The target is a GyrI-like domain-containing protein from Eubacteriales, possibly a single domain of it, and the binder is a 119-residue nanobody. Residues are numbered sequentially along each chain, not by an antibody scheme.

Target sequence: MEGDHHIPNFWRETPQETYDKILSLANAEPKGLLGVCANFSGHEFDYFIAASTTKQDLLDLEKLEVPATTWVIFEQEGTIPDLIGGFWSEWLPSSGYRRANENYPDIEVYPDEDFLKDNSKYELWFPVEKE

Starting nanobody: QVQLVESGGGLVQAGGSLRLSCAASGSIYGYTIMGWYRQAPGKQRELVAAISSNGRTNYADSVKGRFTISRDNAKNTVYLQMNSLKPGDTAVYYCNLKAYYRRGPDDYWGQGTQVTVSS

Backbone model:
């Protein structure tokens, strides 16, 4: 219910060693650090700091498999809540698409290697299917 | 669980003013749109005005220039200032809140408050 409130602290409290390990595995699209919202139960979800990888040795990190789908991508037009609102209230109703089911995560993409900069670019990826 | 409580309705003469309030209680986050809908006897419910948590507003053409919507995000309260009221504004006014989460919106409605504009 209130999961989004704790996400900034989760990023801040994650040790640099963990970031280094995740980034050492990054070798696929989408590039950069990812914030992945998965395992939905109603409006509750798990949040992962992650990278896209094809490597098999995950250095004791957890693996999350993301099914193939179509993604709609929103680039830095507001806060994450504003982009979520825009997806549901503005883009989706006239699009001819629906959001893919609960087995598909949504993904925050931070492509800039210096993700802590105040002006870092980011993207929000929503999984969609044609109706 | 979210509950919406409207207040401020009543009887007023044409040309007069009323101010509606709607307070939301419960656990609400993220991008929200709060607003007012109205329903006159024998008619379908229609949007009157809406305001998002970032301040964007939308008004029905029939009320533009006469009604003003505003909100206090700290109190989760929306207000509708209704000026230059006409008999055609007579209806039950319903408060609405849409909260947009990652898996989609939740939609909440108040019980309604009667506004009656006499000639």
């Amino acid at each position: 219910m209130e999961g989004d409130h704790h996400i900034p602290n989760f990023w801040r409290e994650t040790p640099q060693e963990t970031y280094d390990k995740i980034l050492s595995l990054a070798n696929a699209e989408p590039k950069g650090l990812l914030g992945v919202c998965a395992n939905f139960s109603g409006h509750e979800f798990d949040y992962f700091i992650a990278a896209s990888t094809t490597k098999q040795d995950l250095l004791d990190l957890e693996k999350l498999e993301v099914p193939a789908t179509t993604w709609v991508i929103f680039e830095q037009e507001g806060t994450i809540p504003d982009l979520i609102g825009g997806f549901w209230s503005e883009w989706l109703p006239s699009s001819g698409y629906r959001r893919a089911n609960e087995n598909y995560p949504d993904i925050e993409v931070y492509p800039d290697e210096d993700f802590l900069k105040d002006n870092s670019k980011y993207e929000l990826w929503f999984p969609v299917e044609k109706e | 669980q979210v509950q919406l409580v409207e207040s401020g309705g009543g009887l007023v003469q044409a040309g007069g003013s009323l101010r509606l309030s709607c307070a939301a209680s419960g656990s609400i986050y993220g991008y929200t749109i709060m607003g007012w809908y109205r329903q006159a006897p024998g008619k379908q419910r229609e949007l009157v005005a809406a305001i998002s948590s970032n301040g964007r507003t939308n008004y029905a053409d029939s009320v533009k220039g006469r009604f003003t919507i505003s909100r206090d995000n700290a109190k989760n309260t929306v207000y509708l200032q209704m000026n230059s009221l006409k008999p055609g504004d007579t209806a039950v006014y319903y408060c609405n809140l849409k909260a947009y989460y990652r898996r989609g919106p939740d939609d909440y409605w108040g019980q309604g408050t009667q506004v009656t504009v006499s000639s």

All structures and outcomes here are computed, with effects on binding inferred from predicted complexes and never measured.

The starting design binds mainly through CDR3. Its R102 forms salt bridges with target D4, D106 and E108 and packs against C37, F45 and I84. Binder Y100 lies on the target helix bearing G85, W88 and S89, while Y101 and R102 make backbone hydrogen bonds with W88. Binder P105 also rests on W88, Y101 and D106 meet target H43, and R103 lies against target F40, R99 and E102.

From CDR1, Y29 contacts the target's N-terminus and Y31 covers target G85. From CDR2, R56 pairs with target E90. Each candidate is built on the best design so far, the incumbent, and compared with it.

## Candidate 1: positions 32, 53 and 57

The mutations are T to N at position 32, S to T at 53 and T to I at 57, and the calculation disfavors them. None of the original residues, in CDR1 and CDR2, has a steady target contact, yet the candidate cannot be placed confidently. Contacts do not explain the loss, and the starting design stays.

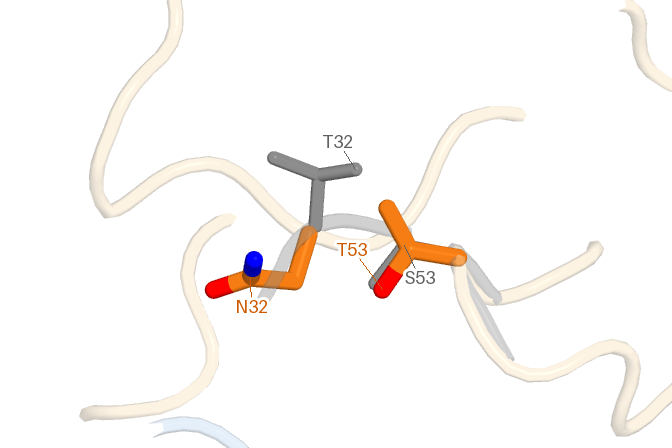
T32N and S53T laid onto the incumbent's pose, with old side chains gray and new ones orange; target residues, blue in these close-ups, are too distant to be drawn. Here and below, any dashes link polar atoms that lie close in one sampled model; only those that persist from model to model count as bonds in the text.

## Candidate 2: position 104

With G to S at position 104, the design ranks lower. This CDR3 glycine only grazes target H43 and W88, and serine leaves the pose uncertain. The loop may need glycine's backbone freedom or small size, and G104 remains.

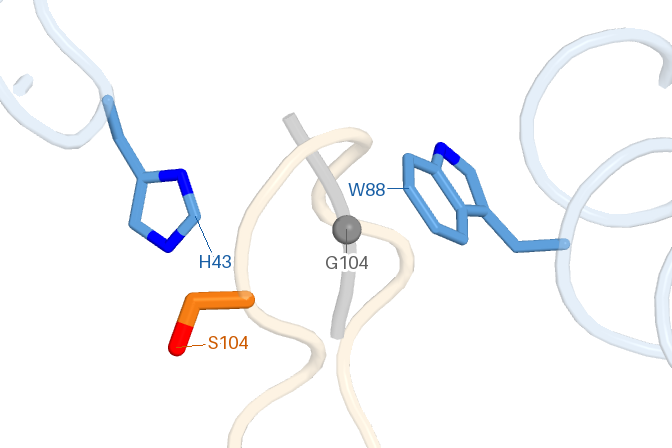
G104S laid onto the incumbent's pose, beside target H43 and W88.

## Candidate 3: positions 29, 100 and 101

Combining Y to K at position 29 with Y to F at 100 and 101 is predicted to weaken binding. The tyrosines contact the target's N-terminus, helix and H43, respectively, and no reliable pose emerges without them. Phenylalanine keeps the ring but loses the hydroxyl, though this candidate cannot show which mutation matters. It is set aside.

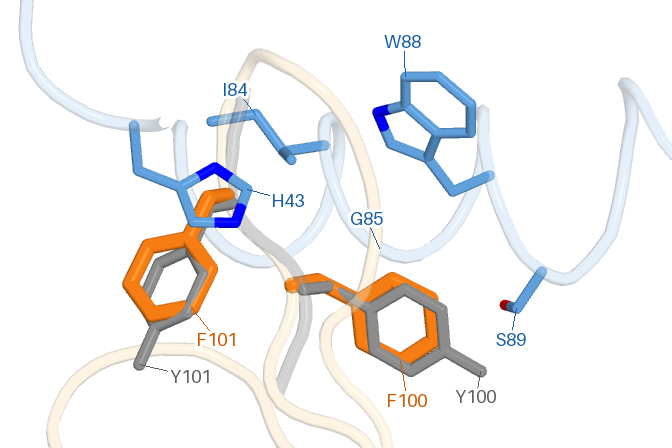
Y100F and Y101F with target H43, I84, G85, W88 and S89.

## Candidate 4: position 100

On changing Y to L at position 100, the modelled interface deteriorates. Tyrosine packs on target G85, W88 and S89, whereas leucine gives no dependable pose. Glycine leaves a flat patch on a helix, which a ring plausibly covers better than a branched side chain. Y100 stays.

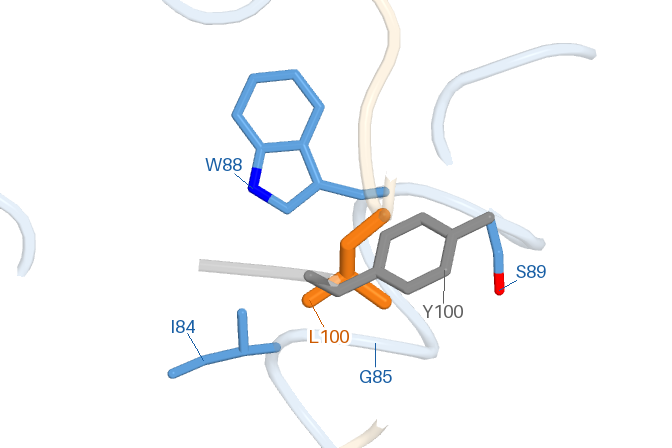
Y100L laid onto the incumbent's pose, against target I84, G85, W88 and S89.

## Candidate 5: position 54

N to R at position 54 ranks below the incumbent. This CDR2 asparagine brushes target D82, but arginine, despite its complementary charge, leaves the binder's placement unresolved. A nearby acid evidently does not guarantee a useful salt bridge, and the mutation is dropped.

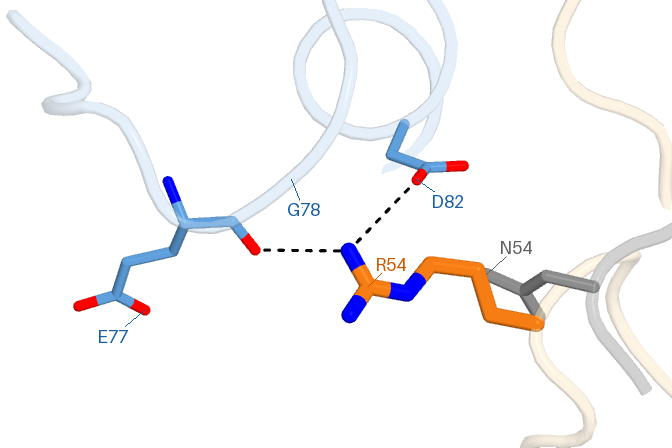
N54R near target E77, G78 and D82.

## Candidate 6: position 29

Y to K at position 29, now alone, is predicted to bind more tightly. Tyrosine packs on target M1, E2 and H5 and hydrogen-bonds to E2, while lysine merely skims H5. The lost contacts do not explain a gain, but they appear dispensable, perhaps because chain ends are often mobile. The result also points to the phenylalanines as the trouble in candidate 3. K29 enters the incumbent.

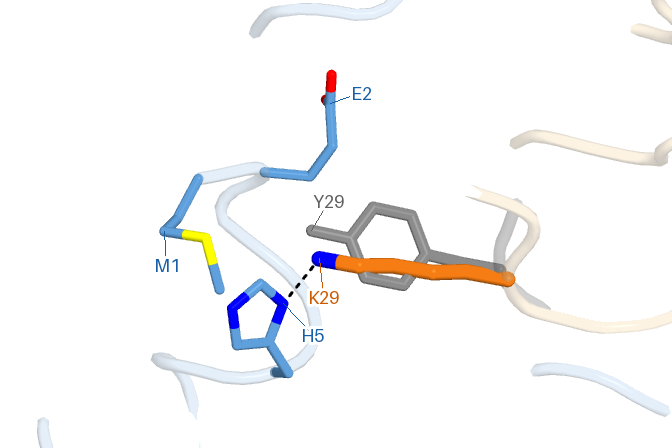
Y29K beside target M1, E2 and H5.

## Candidate 7: position 106

D to N at binder position 106 leaves the ranking essentially unchanged. Asparagine preserves the hydrogen bond to target H43, although the packing against it lapses. The negative charge therefore seems unnecessary here. With no gain, the incumbent keeps aspartate.

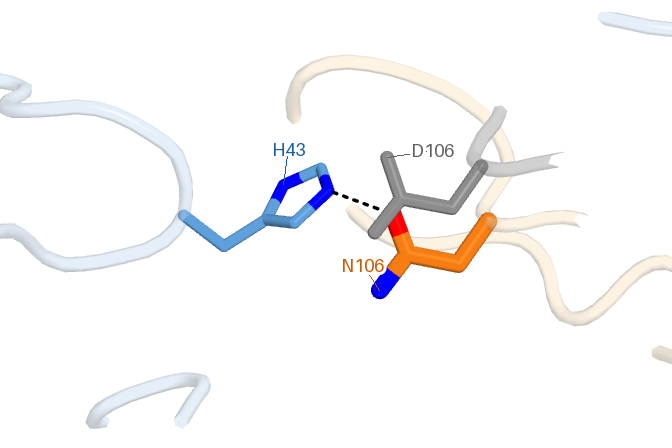
Binder mutation D106N next to target H43.

## Candidate 8: positions 100, 103 and 104

Y to H at position 100, R to L at 103 and G to R at 104 are together strongly disfavored. The original residues meet the target helix, the F40 and E102 patch, and H43, and the candidate has no trustworthy pose. Positions 100 and 104 have already proved sensitive, but the blame cannot be divided. None of the mutations is adopted.

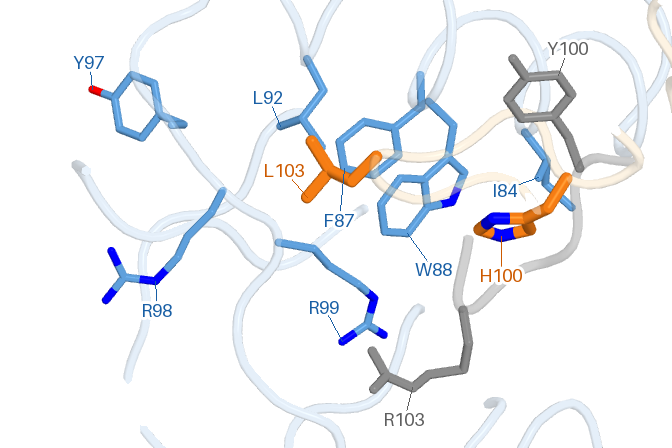
R103L and Y100H laid onto the incumbent's pose, with target residues including I84, F87, W88 and R99.

## Candidate 9: position 100

With Y to I at position 100, the design is predicted to bind much more weakly. Like leucine, isoleucine yields no convincing pose in place of tyrosine's packing on target G85, W88 and S89. Hydrophobicity alone seems insufficient for this patch, so Y100 is retained.

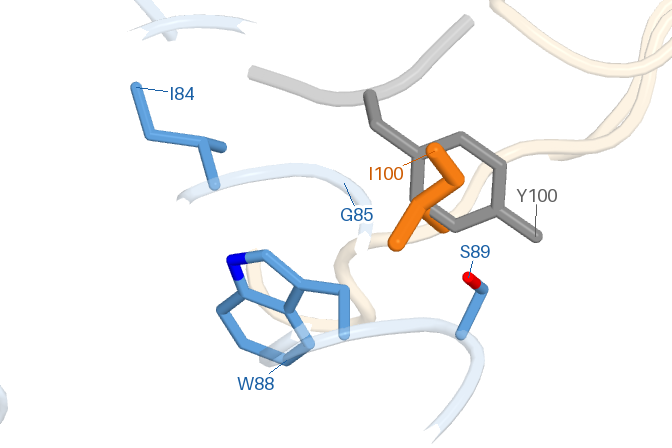
Y100I laid onto the incumbent's pose, against target I84, G85, W88 and S89.

## Candidate 10: positions 30, 101 and 105

The mutations G to N at position 30, Y to L at 101 and P to S at 105 rank far lower. In the incumbent, G30 lightly touches target P81, Y101 engages H43 and W88, and P105 rests on W88. The candidate's pose is uncertain. Losing aromatic packing or proline's rigidity could be responsible, but neither is isolated, and the incumbent stands.

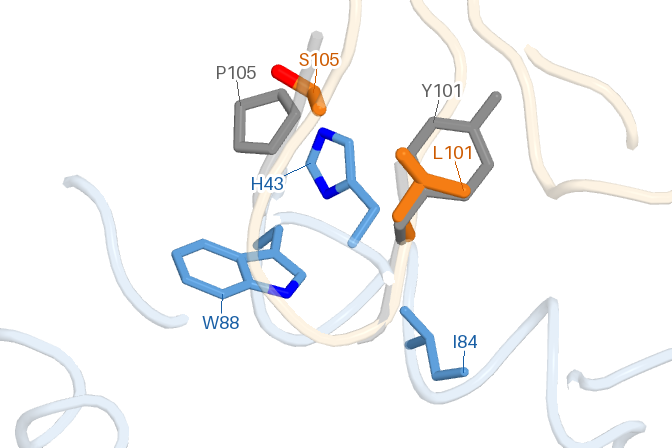
Y101L and P105S with target H43, I84 and W88.

## Candidate 11: position 99

A to L at binder position 99 improves the modelled interface. Neither residue makes steady contact with the target. However, binder R103 now packs on target R99 and hydrogen-bonds to the backbone of target A100, suggesting that leucine acts indirectly by adjusting CDR3. L99 is carried forward.

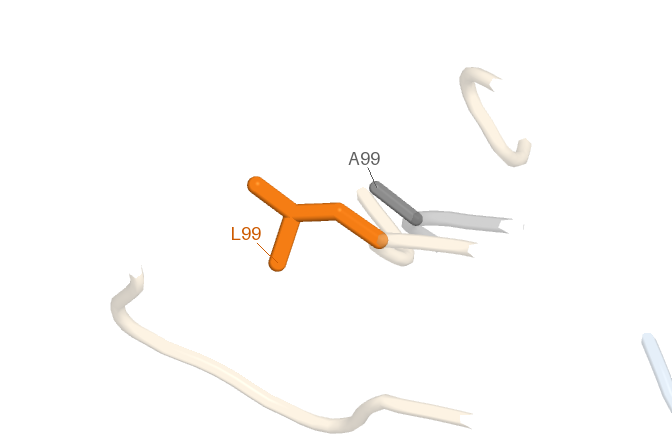
A99L, with no target residue near enough to be drawn.

## Candidate 12: position 31

Y to F at position 31 ranks about level with the incumbent. Both rings pack on target G85, so the hydroxyl appears to add little in this setting. Y31 stays for now.

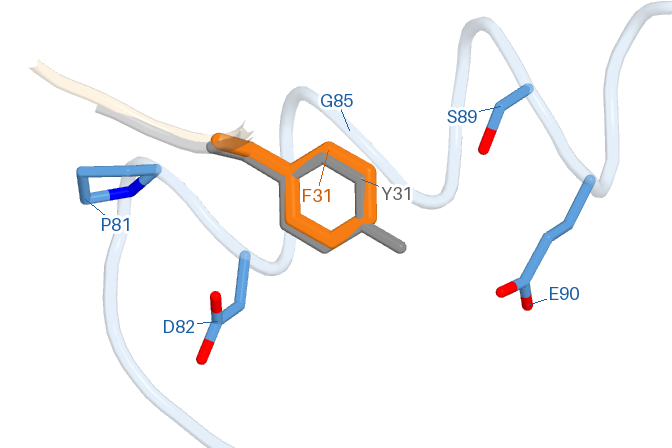
Y31F near target P81, D82, G85, S89 and E90.

## Candidate 13: positions 29, 31 and 103

K to I at position 29, Y to F at 31 and R to L at 103 are jointly favored by the calculation. I29 has no steady target contact, while F31 covers target P81 as well as G85. L103 keeps the packing on target F40, R99 and E102, giving up the hydrogen bond to A100 but removing a positive charge beside R99. Relieved repulsion and broader ring packing may both help, though this candidate cannot separate them. All three mutations join the incumbent.

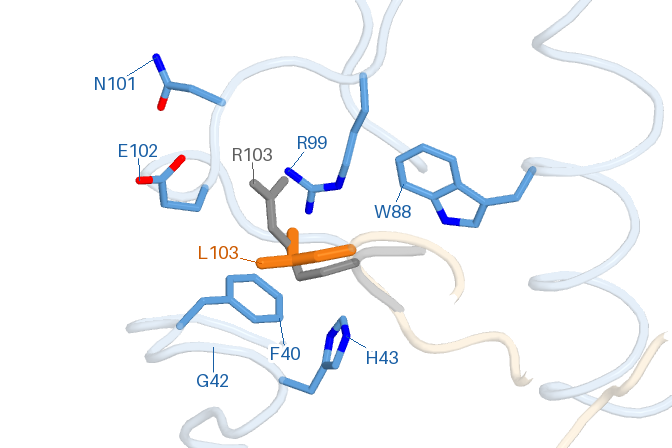
R103L among target residues including F40, W88, R99 and E102.

## Candidate 14: position 31

Reversing one of those mutations, F to Y at position 31, lowers the ranking. Tyrosine still packs on target P81 and G85 and also reaches D82, where its hydroxyl may fit poorly. Since the two rings tied in candidate 12, the preference seems to depend on the accompanying mutations. F31 is kept.

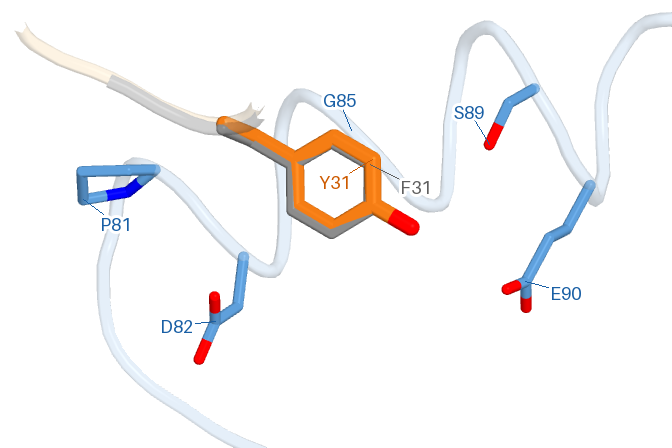
F31Y near target P81, D82, G85, S89 and E90.

## Candidate 15: position 31

F to L at position 31 makes the modelled interface deteriorate sharply. Leucine keeps target G85 and makes a backbone hydrogen bond with D82, but loses P81. Elsewhere, binder I29 reaches P81, N54 hydrogen-bonds to E90 and Y100 touches I84. These additions do not compensate, suggesting that a flat ring on the helix matters more. The incumbent holds.

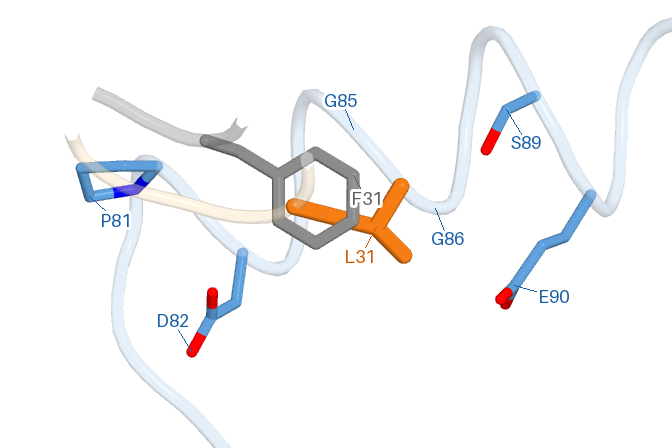
F31L near target P81, D82, G85, G86, S89 and E90.

## The final design

The best design is candidate 13, which differs from the start by Y to I at position 29, Y to F at 31, A to L at 99 and R to L at 103. It ranks far above the starting design, and its interface is confidently predicted.

Final nanobody: QVQLVESGGGLVQAGGSLRLSCAASGSIIGFTIMGWYRQAPGKQRELVAAISSNGRTNYADSVKGRFTISRDNAKNTVYLQMNSLKPGDTAVYYCNLKLYYRLGPDDYWGQGTQVTVSS

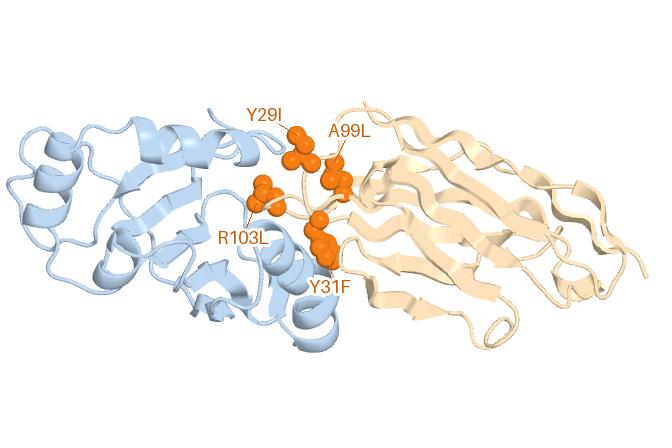
The final complex, with the target pale blue, the binder pale orange and side chains that differ from the start as orange spheres.

## What this target wants from a binder

The predictions favor aromatic rings on the target helix around G85: phenylalanine at binder position 31 and tyrosine at 100. Aliphatic replacements fare worse at both.

Binder R102 reaches target D106 and E108 amid C37, F40, F45 and I84, and R56 pairs with target E90. Both arginines look important from their contacts, though neither is mutated. Binder Y101 and P105 pack on target H43 and W88, respectively, and are changed only in disfavored combinations. Binder position 106 accepts aspartate or asparagine as a hydrogen-bond partner for H43.

The calculation also favors leucine at binder position 99, apparently as loop support, and, as part of a combination, an uncharged leucine at 103 beside target R99. Contact with the target's N-terminus from position 29 appears unnecessary. The predictions argue against replacing G104, placing arginine at 54, or assuming that residues without target contacts are free to change.